# Mutating a nanobody against a bacterial growth inhibitor

The target is a bacterial growth inhibitor protein, or possibly one domain of it. Its binding site spans strands, loops and a helix, and mixes hydrophobic side chains with arginines and exposed backbone.

Target sequence: MTSITIYDAGDLVLVAFPHTVGTVATYRPALVIVDNGDSDVLLARVTTQIHQSPYDILISDWRGAGLLAPSVLRLHKLATLEKSLVRRRLGSLQRIDRSSVSEAFGRMLGNW

Starting nanobody (VHH) sequence: QVQLQESGGGLVQAGGSLRLSCAASGRTSSLKAMGWFRQAPGKEREFVTAILLGIGYTNYADSVKGRFTISRDNAKNTAYLQMNSLKPEDTAVYYCAGNASDYYRDPEFINYWGQGTQVTVSS

Structure prediction before any mutation:
């Protein structure tokens, strides 16, 4: 039986990022922003590099989210990717961090 | 690409210590994490420890916490594993692992492997 996996907003997933040079894929966490039920998913970047731009969020409870190290959500680094590139569900953002994401998106859309 | 070379394996009595090294060469600027996995006969390769090269964050399997310490020397592109209070259960081939990303726990998602070095702990 073939089915399309449905991810929930707030899920942390591991995604394969193919390189334009060489054959080595990198596997990085990403935050599910929205899954509309088709073969694609909207993701925001997750990184362990320190960033302080207006839409970067330091994750308060990264262990509870299923991440392996202190991490930053980069909410302005969005991409729609094929679900075939999602290799694993790691966990889900906890309530305190979901609130931070919601507030940051509200600020982003305030200039629309 | 990146090449990894382990050294320092050998035979040691239970309760003893051993220090492994892993030297990275090639396009080492692409590495975000280094660590060790191990594989005993008849078992799957399992995570032992890793260090994130940028921020220095370390993680250890529960079975080795308090006994093993990972460190790095960025100038030499080398990671070290200090293994203290060794037990016969630590006997395995130890593989250095290197990753171009900060997800380092599952062997399926590791970018670079060393050739392995045998550690044998006798009782």
């Amino acid at each position: 039986m073939t089915s399309i996996t449905i991810y929930d907003a707030g899920d942390l997933v591991l995604v394969a990022f193919p390189h334009t040079v060489g054959t080595v894929a990198t596997y990085r966490p990403a935050l599910v922003i929205v899954d509309n039920g088709d073969s694609d998913v909207l993701l925001a970047r997750v990184t362990t590099q320190i960033h302080q731009s207006p839409y970067d969020i330091l994750i308060s409870d990264w262990r509870g989210a299923g991440l392996l190290a202190p991490s930053v959500l980069r909410l302005h680094k969005l991409a729609t990717l094929e679900k075939s590139l999602v290799r694993r569900r790691l966990g889900s953002l906890q309530r305190i961090d979901r609130s931070s994401v919601s507030e940051a998106f509200g600020r982003m859309l305030g200039n629309w | 690409q990146v090449q990894l070379q382990e050294s320092g394996g050998g035979l040691v009595q239970a309760g003893g210590s051993l220090r492994l090294s892993c030297a990275a060469s090639g396009r080492t600027s692409s590495l975000k994490a280094m660590g060790w996995f191990r594989q005993a006969p008849g078992k799957e390769r399992e995570f032992v420890t890793a260090i994130l090269l940028g921020i220095g964050y370390t993680n250890y399997a529960d079975s080795v916490k308090g006994r093993f310490t990972i460190s790095r020397d960025n100038a030499k592109n080398t990671a070290y594993l200090q293994m203290n209070s060794l037990k016969p259960e630590d006997t395995a081939v130890y593989y250095c692992a290197g990753n171009a990303s900060d997800y380092y726990r599952d062997p399926e998602f590791i970018n670079y492997w060393g050739q392995g070095t045998q550690v044998t702990v006798s009782s």

Residues are numbered sequentially along each chain, not by an antibody scheme. Every mutation is in the binder and is made on the baseline, the best design so far. All structures and binding effects here are computed predictions, not laboratory measurements.

## Trial 1: Y57->M

Q: What does methionine do in place of this CDR2 tyrosine?

A: Y57->M is predicted to weaken binding. The tyrosine rests against target W62, A69 and P70 and hydrogen-bonds to target R63. The mutant cannot be placed reliably, so a need for the ring is only an inference.

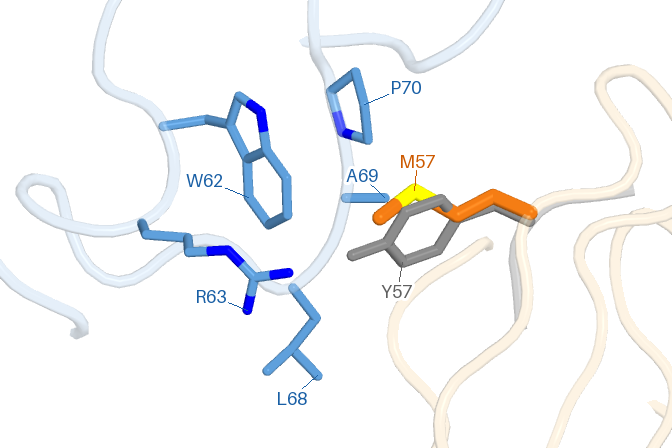
Y57->M beside target W62, R63, L68, A69 and P70, with the old side chain gray, the new one orange and target residues blue. Dashes in these pictures mark polar contacts in a single prediction; the text counts only contacts that most of the models share.

## Trial 2: Y103->F

Q: What follows when this CDR3 tyrosine loses its hydroxyl?

A: Weaker binding is predicted for Y103->F. Tyrosine lies against target L14, L68 and L90, whereas phenylalanine only grazes L68. Binder Y104 switches from target L68 to L14 and Y27, and binder Y57 loses its hydrogen bond. The hydroxyl may help seat the ring.

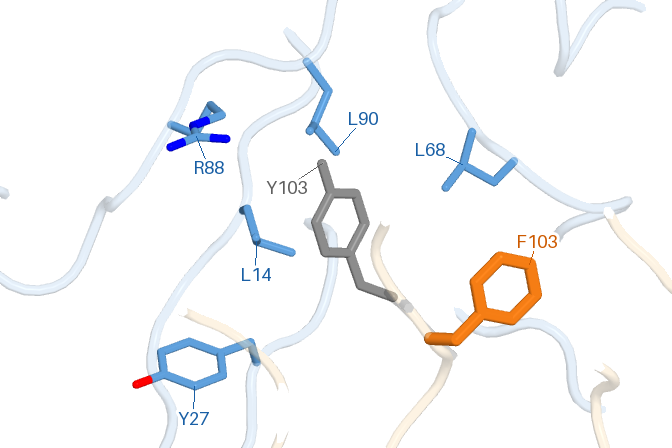
Y103->F among target L14, Y27, L68, R88 and L90.

## Trial 3: Y57->I

Q: How does a branched side chain fare at position 57?

A: Y57->I is expected to weaken binding. Isoleucine keeps target A69 and P70 but misses W62 and R63, while binder Y104 lets go of target L68. Together with the methionine result, this suggests that hydrophobicity alone cannot replace tyrosine's ring and polar tip.

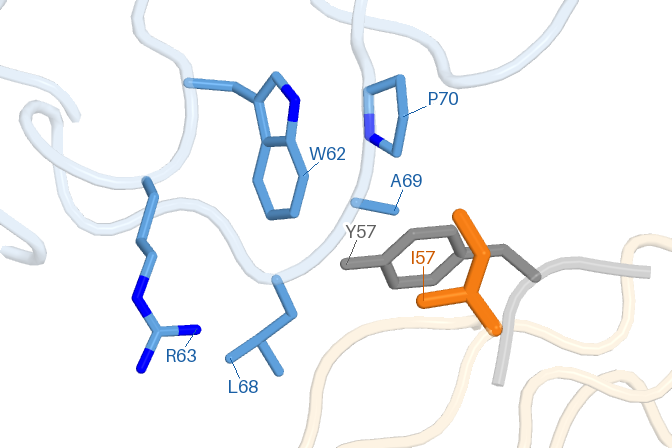
Y57->I near target W62, R63, A69 and P70.

## Trial 4: Y112->G

Q: What happens when this CDR3 side chain is removed?

A: Y112->G is predicted to weaken binding. The tyrosine only brushes target V24, and the mutant has no dependable modelled position. Contacts explain little, though glycine may loosen the loop.

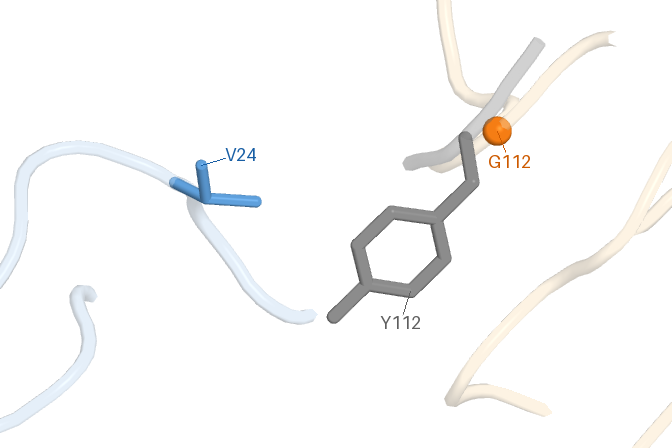
Y112->G next to target V24.

## Trial 5: S101->V

Q: What does trading serine for valine do in CDR3?

A: S101->V is predicted to weaken binding greatly. The serine hydrogen-bonds to the backbone of target Y27. No trustworthy complex emerges with valine, but its extra bulk and lack of a hydroxyl plausibly suit this spot poorly.

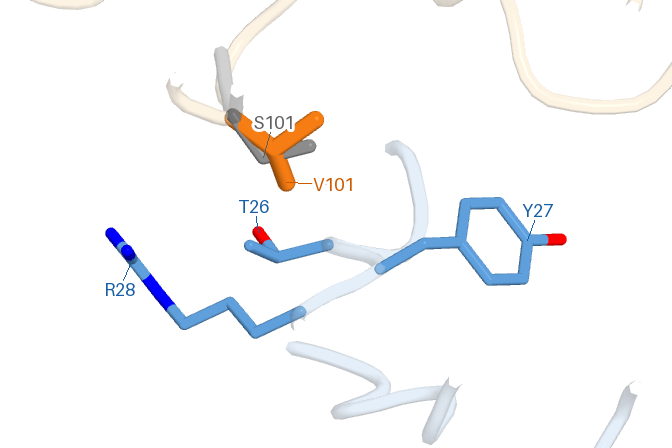
S101->V alongside target T26, Y27 and R28.

## Trial 6: Y104->V

Q: What does trading tyrosine for valine do in CDR3?

A: Y104->V is predicted to strengthen binding and joins the baseline. Tyrosine presses against target L68 and hydrogen-bonds to its backbone, while valine hardly reaches it. These contacts do not explain the gain. Perhaps a smaller residue lets the loop settle more comfortably.

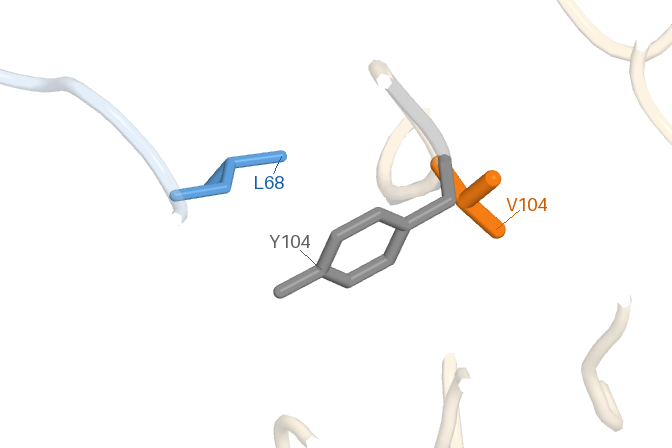
Y104->V beside target L68.

## Trial 7: R105->L

Q: How does leucine compare with this CDR3 arginine?

A: R105->L weakens predicted binding. Both residues lean on target L68, so the contacts offer no cause. Pairing leucine with leucine looks natural, but it removes a charge that might help organize the binder's loop.

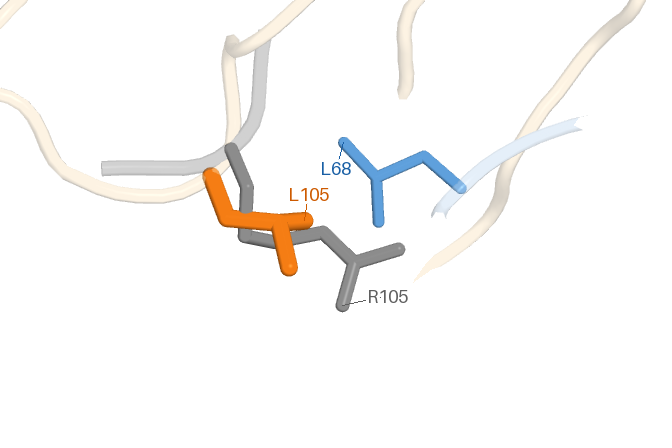
R105->L with target L68.

## Trial 8: R105->K

Q: What if position 105 changes but stays positive?

A: R105->K is also predicted to weaken binding. Lysine still meets target L68, although binder E108 loses its salt bridge to target R87. Charge alone appears insufficient, and arginine's flat, hydrogen-bonding end group may be what both replacements lack.

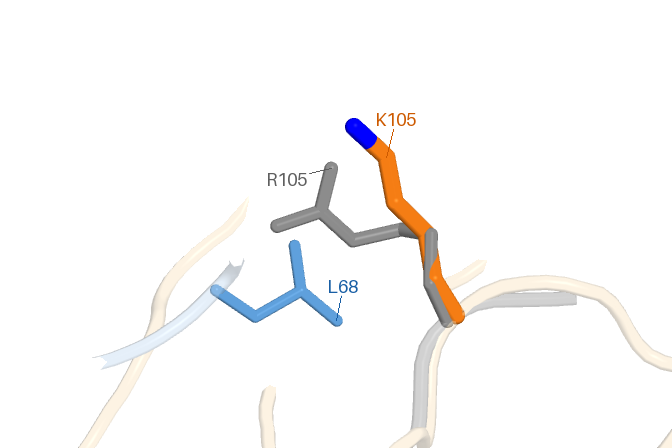
R105->K with target L68.

## Trial 9: N59->L

Q: What comes of making this CDR2 residue hydrophobic?

A: Binding is expected to weaken with N59->L. In the baseline, asparagine hydrogen-bonds to the backbone of target L68. Leucine substitutes a nonpolar contact with that residue, which apparently does not repay the lost bond.

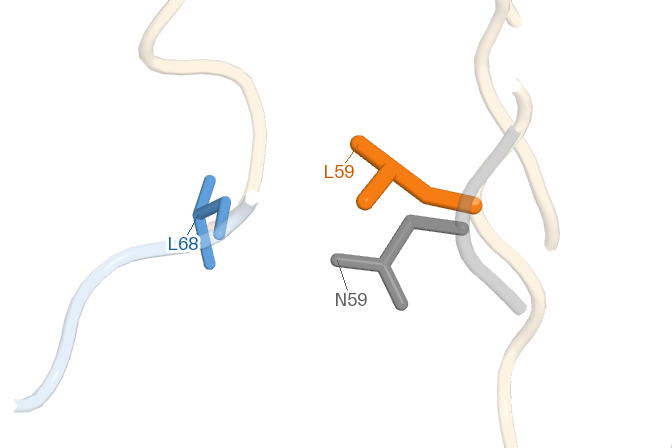
N59->L near target L68.

## Trial 10: L52->I

Q: Does the branch point of this CDR2 side chain matter?

A: L52->I leaves predicted binding about the same and is not kept. Either isomer sits against target T48, suggesting some tolerance of shape. Binder Y103 gains contact with target P29, without a clear benefit.

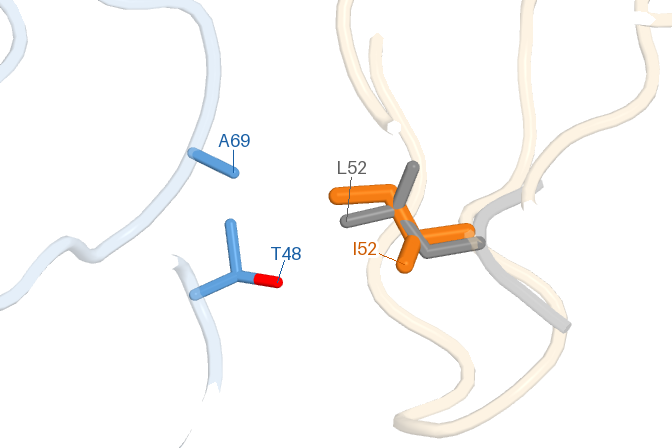
L52->I beside target T48 and A69.

## Trial 11: K32->E

Q: What does reversing a charge in CDR1 do?

A: K32->E is predicted to strengthen binding, and the baseline becomes K32->E + Y104->V. Lysine has no lasting partner on the target, whereas glutamate forms a salt bridge with target R28. Binder Y103 also picks up target P29, but that contact brings no clear gain in trial 10, so the charge pairing is the likelier cause.

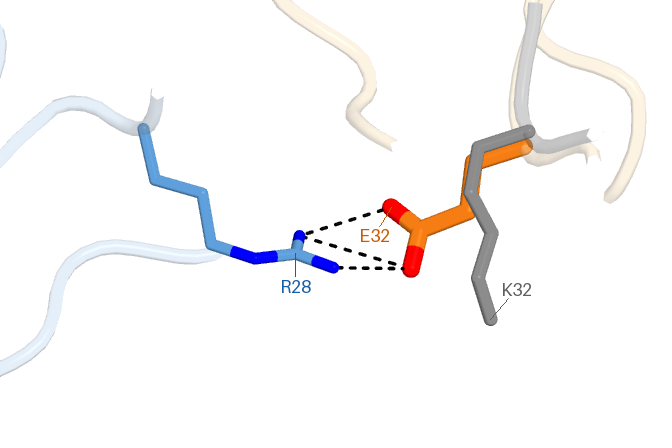
K32->E with target R28.

## Trial 12: Y103->Q

Q: How does a flexible amide compare with the ring at position 103?

A: Y103->Q is predicted to weaken binding sharply. Tyrosine covers target L14, P29, L68 and L90. Glutamine instead touches target P29 and L67 and hydrogen-bonds to S71 and the L68 backbone. Binder D102 loses a hydrogen bond to target T48, while binder E32, L52 and I55 gain contacts with target T48, A69 and I50, respectively. Covering the leucines seems to matter more than these additions.

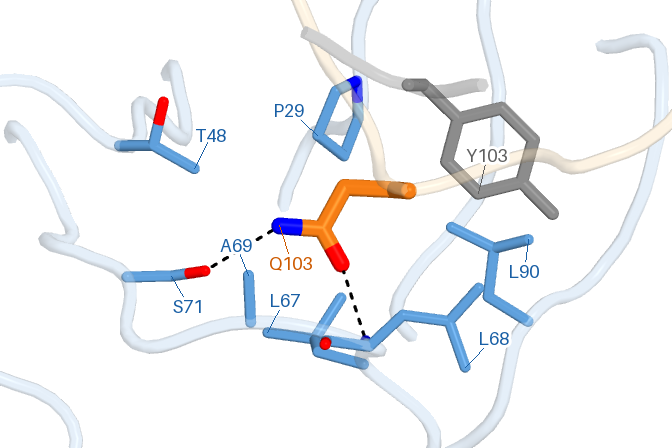
Y103->Q among target P29, T48, L67, L68, S71 and L90.

## Trial 13: R105->L

Q: How does this leucine fare now that the baseline carries E32?

A: This time R105->L is expected to weaken binding greatly. Contact with target L68 again survives, leaving both the loss and its larger size unexplained. A mutation's cost can depend on the design that receives it.

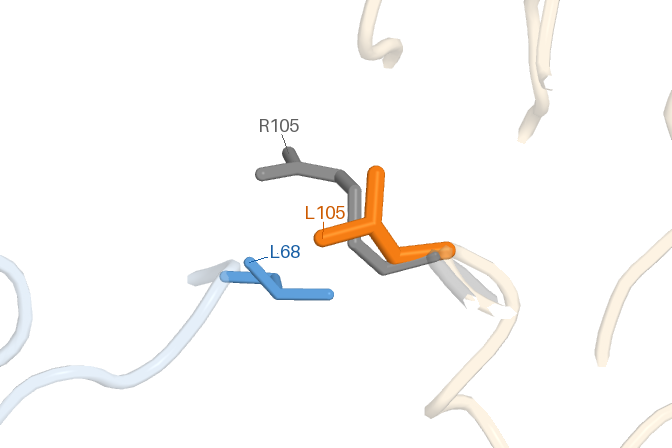
R105->L next to target L68.

## Trial 14: I110->W

Q: What does a large aromatic residue do at this CDR3 position?

A: Much weaker binding is predicted for I110->W. Isoleucine makes no consistent contact with the target, and the mutant's placement is uncertain. Tryptophan might disturb the way the loop folds against the nanobody.

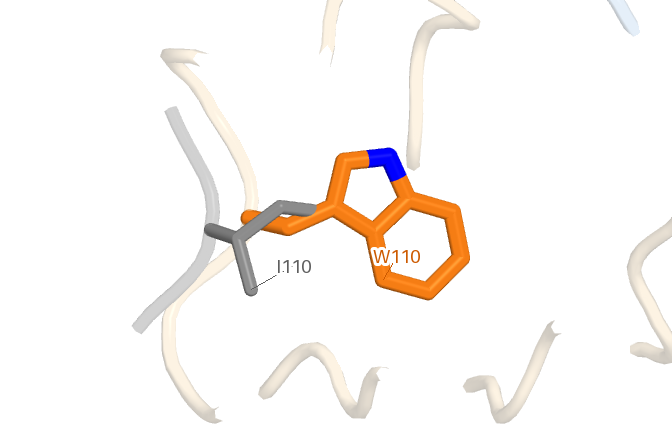
I110->W, with no target residue close enough to be drawn.

## Trial 15: D106->Q

Q: What happens when this CDR3 acid becomes a neutral amide?

A: D106->Q is predicted to weaken binding severely. Aspartate forms a salt bridge with target R88, which uncharged glutamine cannot do. That is a plausible cause, although the mutant yields no reliable complex to inspect.

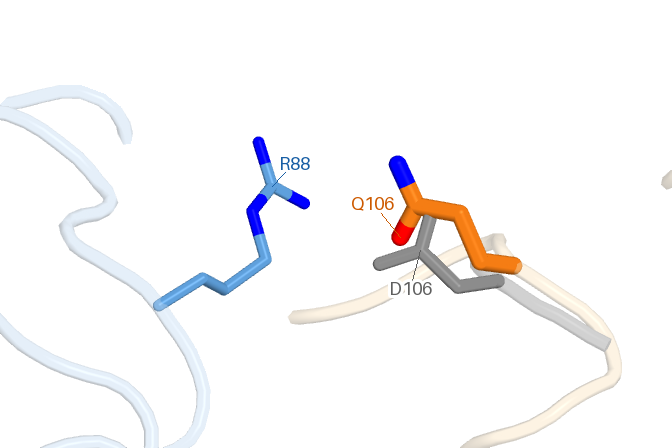
D106->Q beside target R88.

## Trial 16: N59->V

Q: How does a compact hydrophobic residue fare at position 59?

A: N59->V weakens predicted binding. Valine gives up the hydrogen bond to the backbone of target L68 and scarcely meets that residue, while binder I55 gains contact with target T48. As with leucine, the missing polar group is the likely problem.

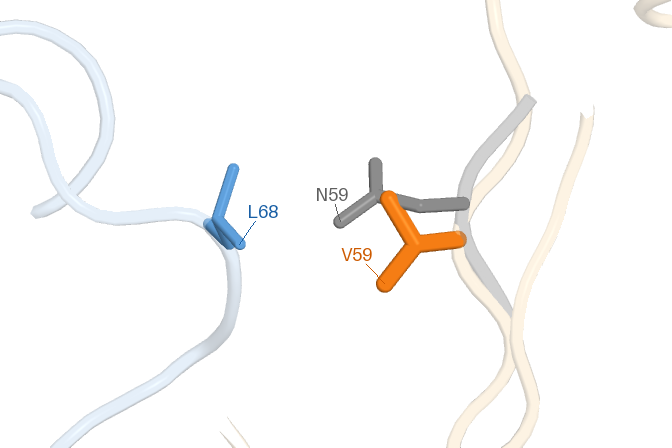
N59->V near target L68.

## Trial 17: F109->W

Q: What follows from enlarging this CDR3 ring?

A: F109->W is expected to weaken binding by a wide margin. Phenylalanine nestles among target L14, Y27, R87 and R88, and tryptophan retains all but R88. The space may be closely matched to the smaller ring.

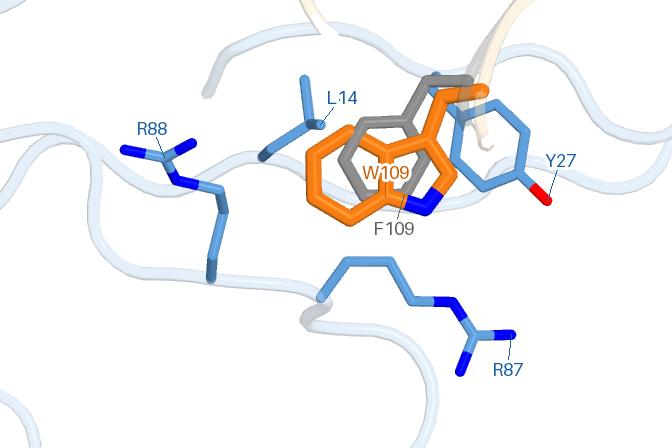
F109->W among target L14, Y27, R87 and R88.

## Trial 18: S101->W

Q: What does tryptophan do at position 101?

A: S101->W is predicted to weaken binding greatly. In this baseline, serine hydrogen-bonds to the backbone of target Y27 and rests on R28. Tryptophan loses that bond and spreads over target Y27, R28, P29, V46 and T47. The binder shifts, its A100 backbone loses a hydrogen bond to target R28, and its Y103 leaves target L14 and L90. Like valine, tryptophan seems too bulky for a spot suited to a small hydroxyl-bearing residue.

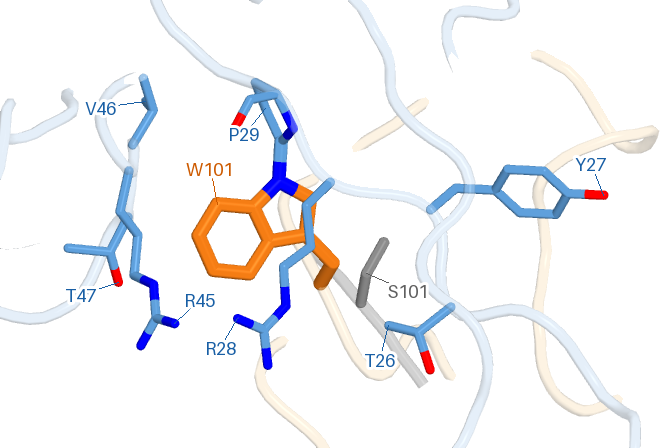
S101->W alongside target Y27, R28, P29, V46 and T47.

## The resulting design: K32->E + Y104->V

The best design overall carries K32->E + Y104->V. It is predicted to bind far better than the starting nanobody, with moderate confidence in the modelled interface.

Final sequence: QVQLQESGGGLVQAGGSLRLSCAASGRTSSLEAMGWFRQAPGKEREFVTAILLGIGYTNYADSVKGRFTISRDNAKNTAYLQMNSLKPEDTAVYYCAGNASDYVRDPEFINYWGQGTQVTVSS

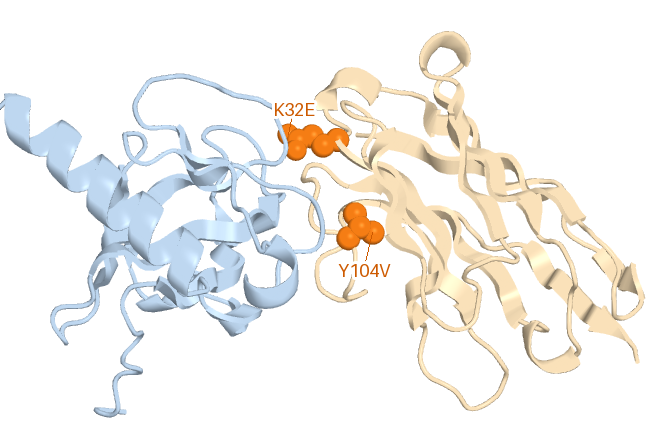
The whole final complex, with the target pale blue, the binder pale orange and the side chains of K32->E + Y104->V as orange spheres.

## What this target wants from a binder

The predictions favor specific aromatic residues on the target's hydrophobic surfaces: binder Y103 over target L14, P29, L68 and L90, binder F109 among target L14, Y27, R87 and R88, and binder Y57 against target W62, A69 and P70.

They also favor acids facing the target's arginines, with binder E32 at target R28 and binder D106 and E108 at target R88. Small polar side chains suit the exposed backbone, as binder S101 does at target Y27 and binder N59 at target L68. Binder D102 and N111 add hydrogen bonds to target T48 and A25, though they and E108 are not tested by mutation.

Within the binder, valine is preferred to tyrosine at 104, and R105, I110 and Y112 are best retained, for reasons the contacts leave open. Position 52 accepts leucine or isoleucine.

The predictions argue against adding bulk at 101, 109 or 110, making 59 hydrophobic, neutralizing 106, or replacing the tyrosines at 57 and 103, even when the replacement creates new contacts.